# Minibinder design against a Sel1 repeat family protein

The target was a Sel1 repeat family protein from a Candidatus Competibacteraceae bacterium.

Target sequence: MNAPRPAGLALLALIVTASCEAPEPAMMPVILPPAPEVQRQAETGEAAAQFALAQYHLGDKDPAVMLRWLRASACQGDPLAQVSLGVLYDAGDRVYQDRIEAYLWFSWAAQQGNSEAAQFAVDLKTAMADDERAFAETLLQDGWLAMLDCRTQ

Starting binder, 64 residues: MKRDAERRIRRLRRLLDRFRQRAMESFEEAMAQTDDPEEREEILERFEEMLEGLDEILEAFRKR

Here is the predicted structure of the unmutated complex.
């Protein structure tokens, strides 16, 4: 679907799309190289800056930089980074498919109140084998941060 | 089963559409910062690569 240009008569179409998708408060530019301040913020642990760096690298053929920053942001609780990792692992895009890891990322975002992540988690559960599902539920109770490699850094 | 897969694909599309919208906004802002043809071509190329990355996520999901 083509978004109309933001001018005159296009406002009605933009209003409809904007009302369906609330703006995110920590939006960062994703096309230009990040400003040195954004790079520094990411390196000192600011989750929104880390997510912005990951978005900038989304198109890279080698996913390593994107995944490094995405995981750093997700491990700090950024729900957009968590949903993004869940999608990547569920799809097996540039990572080996891992539905257990995907489910854990979606579930963490859902626990923080992200209703879209909750919907992703429910749908993924219907696609998991029974033993996969049982194991993932056990990890949610006791060990999922270690499984997601968030505590070893 | 088929309904479940269609629902999962629709949910993914909605998420990717929001990322596309943000990429479009970033692209427009970046293009507004420069009149240099070489810089504008670089910005366009990065934008196209980002859109391809989002499309690849959807394609990987469909192949499952």
């Amino acid at each position: 679907m083509n978004a109309p240009r933001p001018a005159g008569l296009a406002l009605l179409a933009l209003i409809v799309t904007a009302s369906c998708e609330a703006p995110e408060p920590a939006m960062m530019p994703v096309i230009l190289p990040p400003a040195p301040e954004v790079q520094r913020q990411a390196e000192t642990g600011e989750a929104a800056a880390q997510f912005a760096l990951a978005q900038y690298h989304l198109g890279d053929k080698d996913p390593a930089v994107m995944l490094r920053w995405l995981r750093a942001s997700a491990c700090q609780g950024d729900p957009l980074a968590q949903v993004s990792l869940g999608v990547l692992y569920d799809a097996g895009d540039r990572v080996y498919q891992d539905r257990i890891e995907a489910y854990l990322w979606f579930s963490w975002a859902a626990q923080q109140g992200n209703s879209e992540a909750a919907q992703f988690a429910v749908d993924l559960k219907t696609a998991m084998a029974d033993d996969e599902r049982a194991f993932a539920e056990t990890l949610l109770q006791d060990g999922w941060l270690a499984m997601l490699d968030c505590r070893t850094q | 089963m088929k309904r479940d897969a269609e629902r999962r694909i629709r949910r993914l599309r909605r998420l990717l559409d929001r990322f596309r919208q943000r990429a479009m906004e970033s692209f427009e802002e970046a293009m507004a910062q420069t009149d240099d043809p070489e810089e504008r071509e670089e910005i366009l190329e990065r934008f196209e690569e980002m859109l391809e990355g989002l499309d690849e996520i959807l394609e990987a999901f469909r192949k499952r």

All structures and binding outcomes here were computed, not measured.

## Around the target's Met27 to Leu32 stretch

The first step was p.Ser26Asp. In the binder's first helix, Ser26 hydrogen-bonded to the backbone of target Val30 and Ile31 and packed against Val30. With this replacement, the binder was predicted to rank below the starting design, which remained the running best. No reliable pose emerged. A charged carboxylate probably suited this close backbone contact poorly, since it cannot donate a hydrogen bond as serine does.

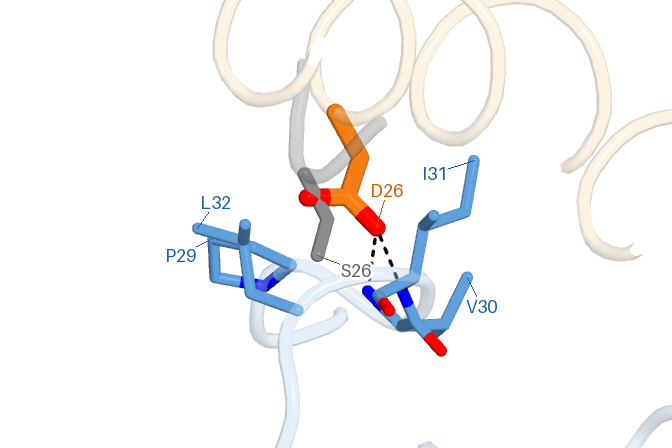
The p.Ser26Asp site beside target Pro29 to Leu32, with the old side chain gray, the new one orange and target residues blue. These views use one predicted model apiece and draw its polar contacts as dashes; the text follows the consensus of the predictions, so the two can differ.

Next came p.Glu25Asp, shortening a neighboring binder residue that only grazed target Met27. In the model, this seemed unfavorable to binding. The complex could not be placed with confidence. So faint a contact explained little, though aspartate generally supports helices less well than glutamate.

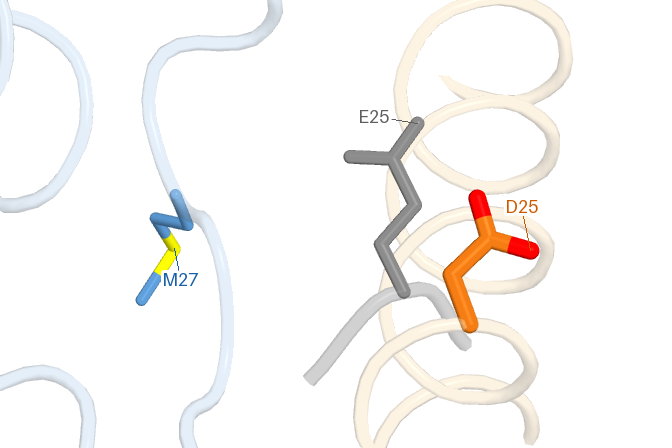
The p.Glu25Asp site near target Met27.

In the binder's second helix, p.Ile43Pro replaced a side chain resting on target Leu32. The variant was expected to bind more weakly than the running best. Its pose was uncertain, plausibly because proline both removed hydrophobic bulk and disturbed the helix.

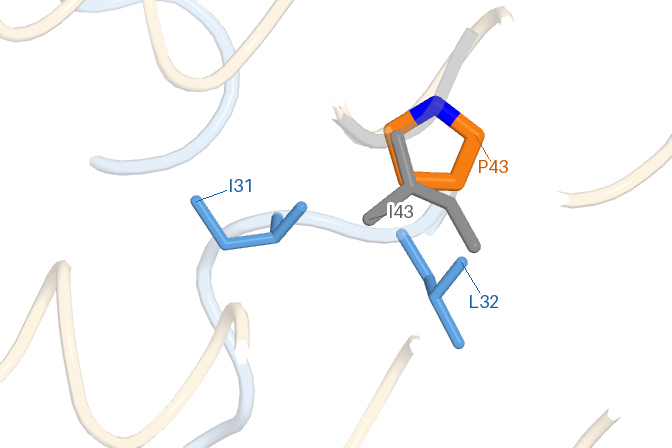
The p.Ile43Pro variant laid onto the earlier pose, with target Ile31 and Leu32.

## The Asp90 region and the binder's outer surface

The replacement p.Arg8Leu altered a first-helix arginine that formed a salt bridge with target Asp90 and packed on Asp123, although it also lay near the like-charged Arg99. The prediction was a loss of affinity. No dependable complex was found, suggesting that a hydrophobic side chain could not substitute for the charge pair.

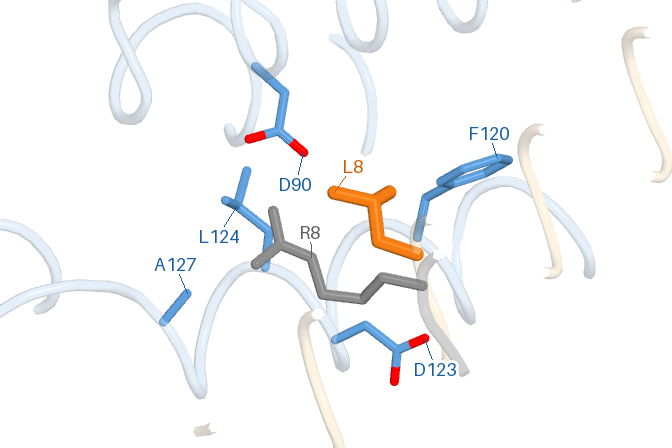
The p.Arg8Leu variant laid onto the earlier pose, with target Asp90, Phe120, Asp123, Leu124 and Ala127.

With p.Arg8Ala, the same Asp90 partner was cut back to a methyl group. The modelled complex was likely looser than with the running best. Again the pose was unresolved. Both neutral replacements fared poorly, so attraction to the target's aspartates apparently outweighed any repulsion from its Arg99.

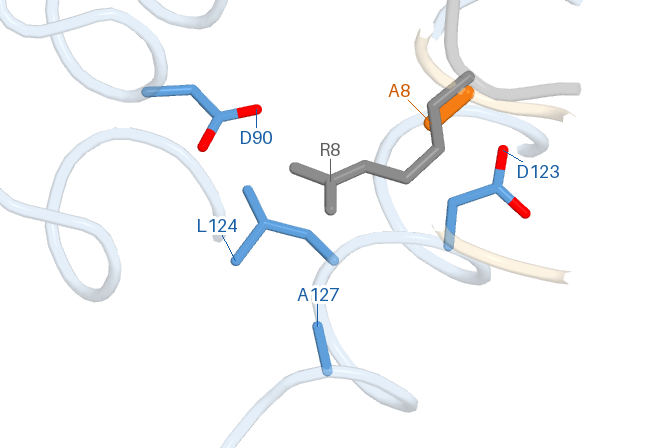
The p.Arg8Ala site with target Asp90, Asp123, Leu124 and Ala127.

The following step, p.Gln21Met, changed a first-helix residue with no consistent target contact. This binder was predicted to rank below the running best. It had no trustworthy pose, and the contacts offered no explanation.

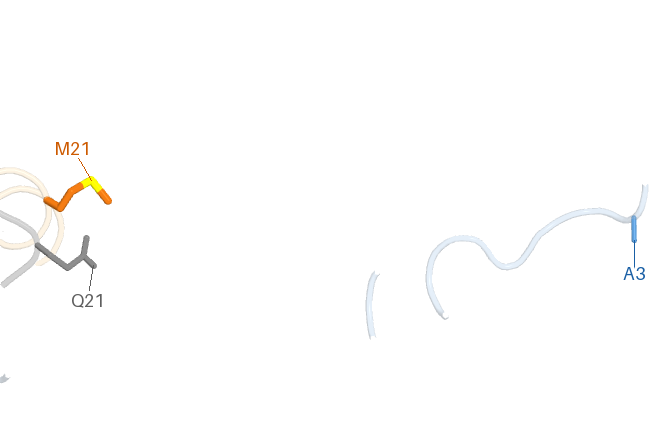
The p.Gln21Met site with target Ala3.

At the binder's C-terminus, p.Arg64Gln replaced an arginine that only brushed target Asp90, Ala91, Gln97 and Arg99. The change was computed to favor binding, and it became the running best. Gln64 hydrogen-bonded to the backbone of Asp90 and Ala91 and to Gln97 and Arg99, also packing on Gln97, while binder Phe19 lost contact with target Phe51. A neutral amide, able to donate and accept hydrogen bonds, probably fitted beside Arg99 better than another positive charge.

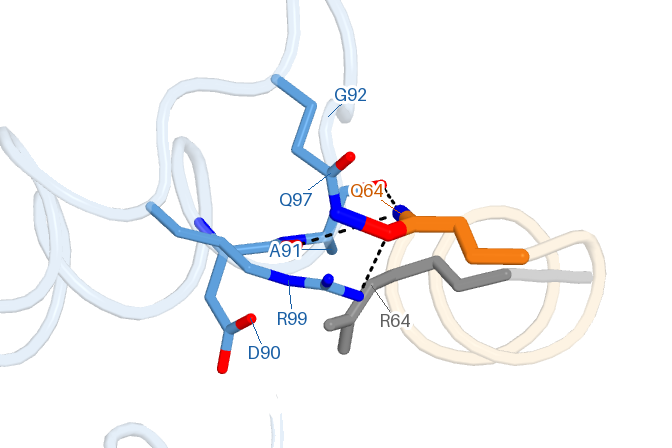
The p.Arg64Gln site with target Asp90, Ala91, Gly92, Gln97 and Arg99.

## Beside target Ile31 and Tyr56

On the design now carrying Gln64, p.Ala23Leu enlarged a first-helix residue that scarcely reached target Val30 and Ile31. Weaker binding than the running best was predicted. Leu23 packed on target Pro29 and Ile31, and binder Met50 picked up Pro29. However, Met50 left target Leu58, and binder Ser26 lost its hydrogen bond to the Ile31 backbone. The extra bulk may have displaced more useful contacts than it added.

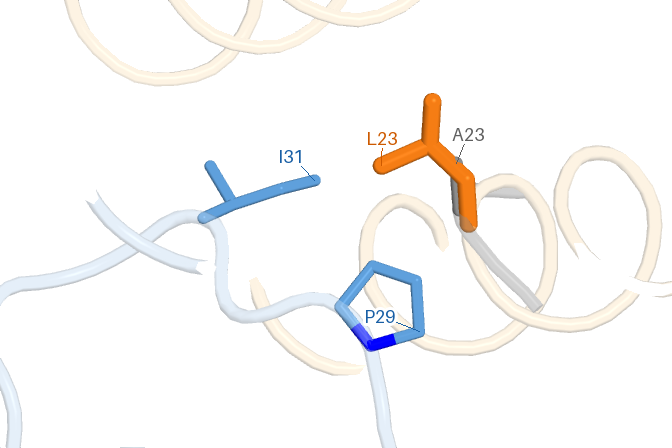
The p.Ala23Leu site with target Pro29 and Ile31, the old binder laid onto the new pose.

Then came p.Arg46His in the second helix. Binder Arg46 packed on target Tyr56, hydrogen-bonded to its backbone and formed a salt bridge with Asp60. This variant brought a large predicted gain in affinity and was carried forward. His46 gave up the salt bridge but packed on both Ile31 and Tyr56 and hydrogen-bonded to the backbone of each. Binder Met50 also gained contact with Tyr56. The compact ring seemed to tie two target segments together, which was probably worth more than the charge pair.

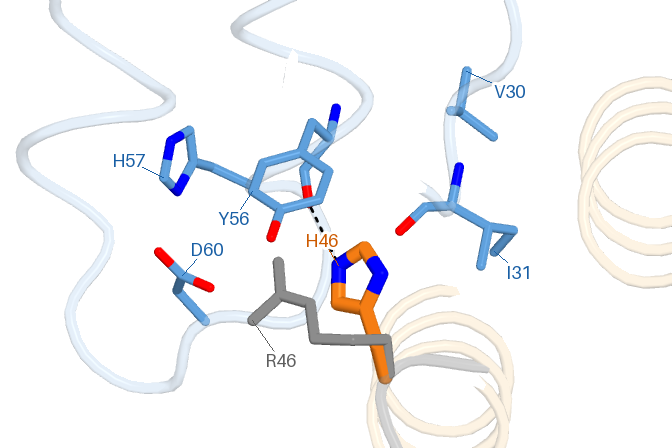
The p.Arg46His site with target Val30, Ile31, Tyr56, His57 and Asp60.

## The binder's aromatic side chains

With His46 and Gln64 in place, p.Phe61Tyr added a hydroxyl to a second-helix ring lying against target Asp90 and Ala91. The complex was predicted to be far looser than with the running best. Tyr61 kept both contacts, but binder Gln64 lost its hydrogen bond to the Ala91 backbone, and binder Arg7 stopped packing on target Asp123. The site may have lacked room or a partner for the hydroxyl.

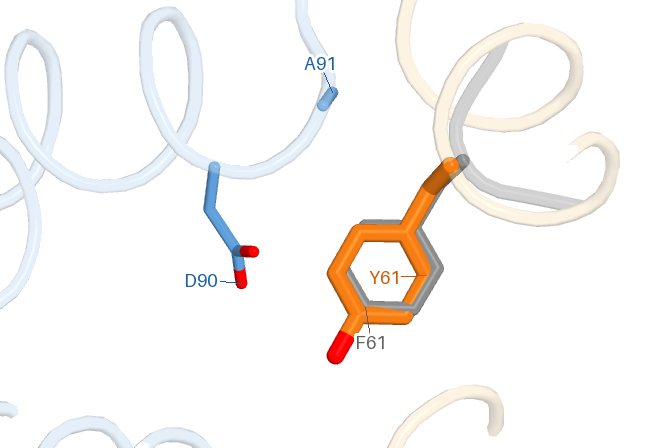
The p.Phe61Tyr site with target Asp90 and Ala91.

The replacement p.Phe47Ala removed a second-helix ring that packed on target Ile31. In the prediction, this binder ranked far below the running best. Ala47 hardly reached Ile31. Binder Phe19 gained contact with target Met27, and binder Arg22 and Ala23 with Pro29, while Arg7 again lost its packing on Asp123. The new contacts apparently could not compensate for the missing hydrophobic support under Ile31.

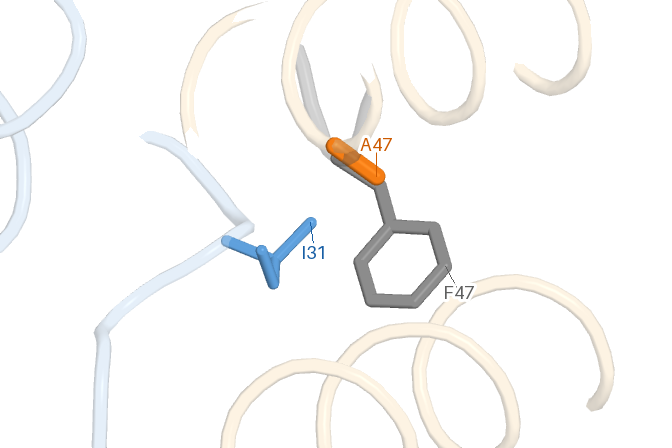
The p.Phe47Ala site with target Ile31.

## Where the first helix met the target

With p.Arg11Tyr, the binder exchanged an arginine that packed on target Gln119 and Phe120 and formed a salt bridge with Asp123. This appeared strongly unfavorable to modelled binding. No convincing pose remained. Tyrosine removed the charge, and its rigid ring may have fitted badly where a flexible chain had lain.

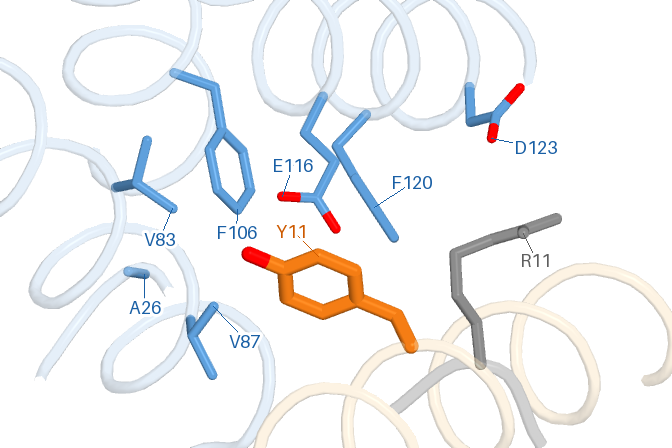
The p.Arg11Tyr site with target Ala26, Val83, Val87, Phe106, Glu116, Phe120 and Asp123.

The step p.Ser26Phe revisited the binder's serine, which now packed on target Pro29 and Ile31 and hydrogen-bonded to the Ile31 backbone. The variant was expected to bind much more weakly than the running best. Like the aspartate version, it had no well-defined pose. Together, the two suggested that this tight spot needed a small, neutral hydrogen-bonding group.

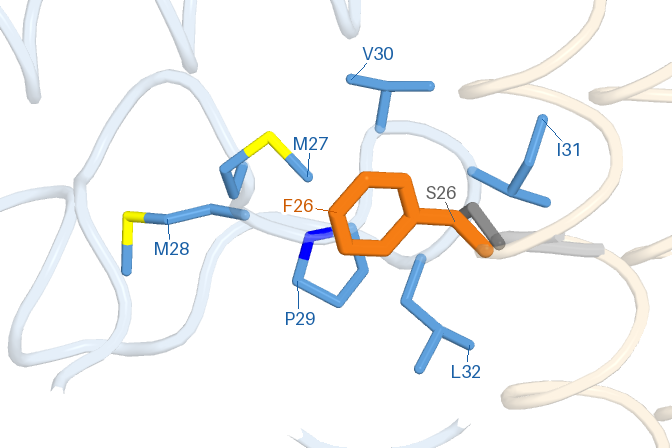
The p.Ser26Phe variant laid onto the earlier pose, with target Met27 to Leu32.

Next, p.Arg11Ala truncated the binder side chain that spanned target Gln119, Phe120 and Asp123. A loss of affinity was predicted. Ala11 retained only the Phe120 contact, while binder Arg22 left target Met27 and binder Met50 left Tyr56. Both replacements here removed the Asp123 salt bridge, the likely shared cost, with tyrosine's bulk perhaps adding a further penalty.

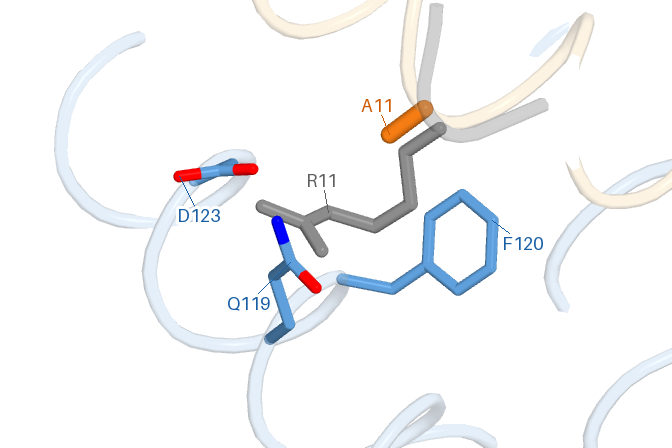
The p.Arg11Ala site with target Gln119, Phe120 and Asp123.

## The second helix against Leu58 and Ala91

The replacement p.Met50Ile changed a binder residue that touched target Val30, Ile31, Tyr56 and Leu58. The modelled complex was likely tighter, and this variant became the running best. Ile50 packed only on Leu58. Binder Arg22 shifted from target Met27 to Ala26, and binder Gln64 lost its bond to the Ala91 backbone. The thinner set of contacts did not explain the gain, though a shorter, less flexible side chain may have been easier to accommodate.

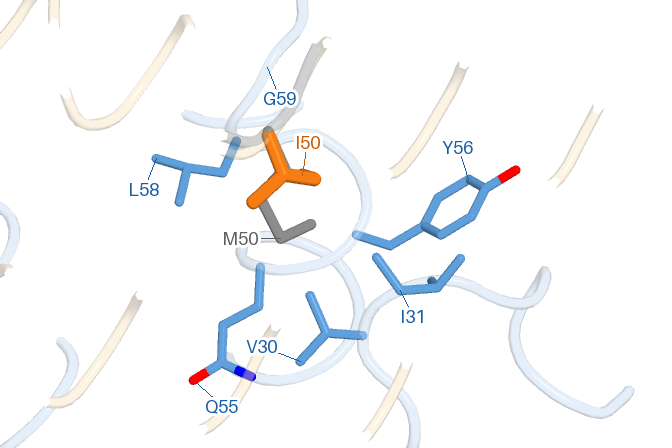
The p.Met50Ile site with target Val30, Ile31, Gln55, Tyr56, Leu58 and Gly59.

On that background, p.Phe61Ile swapped the binder's ring against target Asp90 and Ala91 for a branched chain. This binder was predicted to rank far below the running best. Ile61 reached only Ala91. Binder Leu12 gained target Phe120 and Gln64 regained its Ala91 bond, but binder Arg7, Arg8 and Arg22 lost packing on target Asp123, Ala127 and Ala26, respectively. Hydrophobicity alone seemed insufficient without the flat ring.

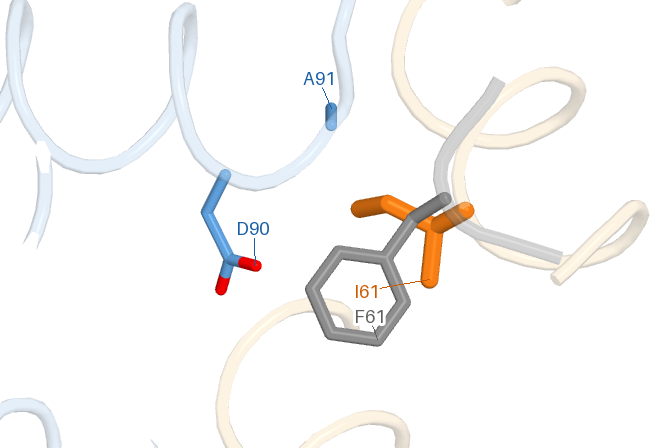
The p.Phe61Ile site with target Asp90 and Ala91.

Then p.Phe61Tyr was tried with Ile50 present, the original ring still lying on target Asp90 and Ala91. It was computed to be unfavorable to binding. Tyr61 touched only Ala91. Binder Gln64 recovered its Ala91 bond, but Ser26 lost its bonds to the backbone of target Val30 and Ile31, and Arg22 left Ala26. Since the Gln64 bond was lost in one tyrosine variant and gained in the other, a preference for phenylalanine's shape and nonpolar edge was the more consistent reading.

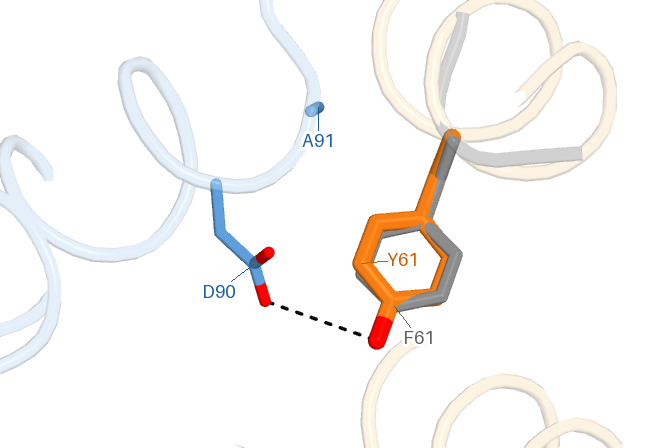
The p.Phe61Tyr site in the Ile50 design, with target Asp90 and Ala91.

## What the predictions favored

The best design carried p.Arg46His + p.Met50Ile + p.Arg64Gln. It was predicted to bind far better than the start, with a confidently modelled interface.

Final sequence: MKRDAERRIRRLRRLLDRFRQRAMESFEEAMAQTDDPEEREEILEHFEEILEGLDEILEAFRKQ

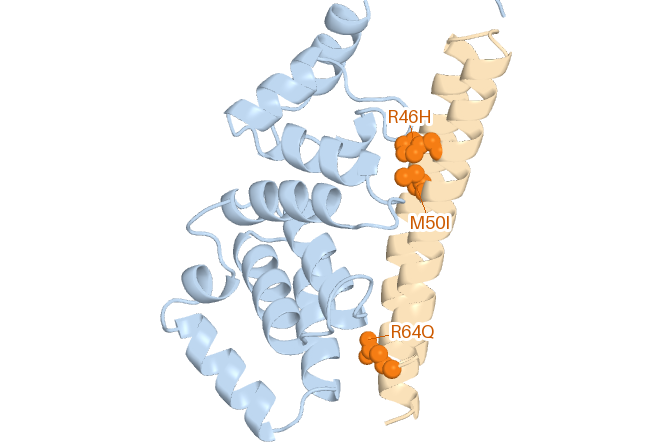
The whole final complex, with the target pale blue, the binder pale orange and the side chains that differ from the start as orange spheres.

Along the target's Val30 to Leu32 stretch, the predictions favored a small serine at binder position 26 for backbone hydrogen bonds, with hydrophobic support from Ile43 and Phe47. They preferred histidine at 46, bridging target Ile31 and Tyr56, and isoleucine at 50 against target Leu58. The target's Asp90 and Asp123 called for arginines at binder positions 8 and 11. Around target Ala91, phenylalanine suited position 61, and neutral glutamine suited position 64 beside target Arg99.

The changes to avoid, by the same predictions, were added bulk at binder positions 23 and 26, negative charge at 26, proline at 43, loss of either arginine or the ring at 47, and tyrosine or isoleucine at 61. Even peripheral positions 21 and 25 did not tolerate the replacements tried.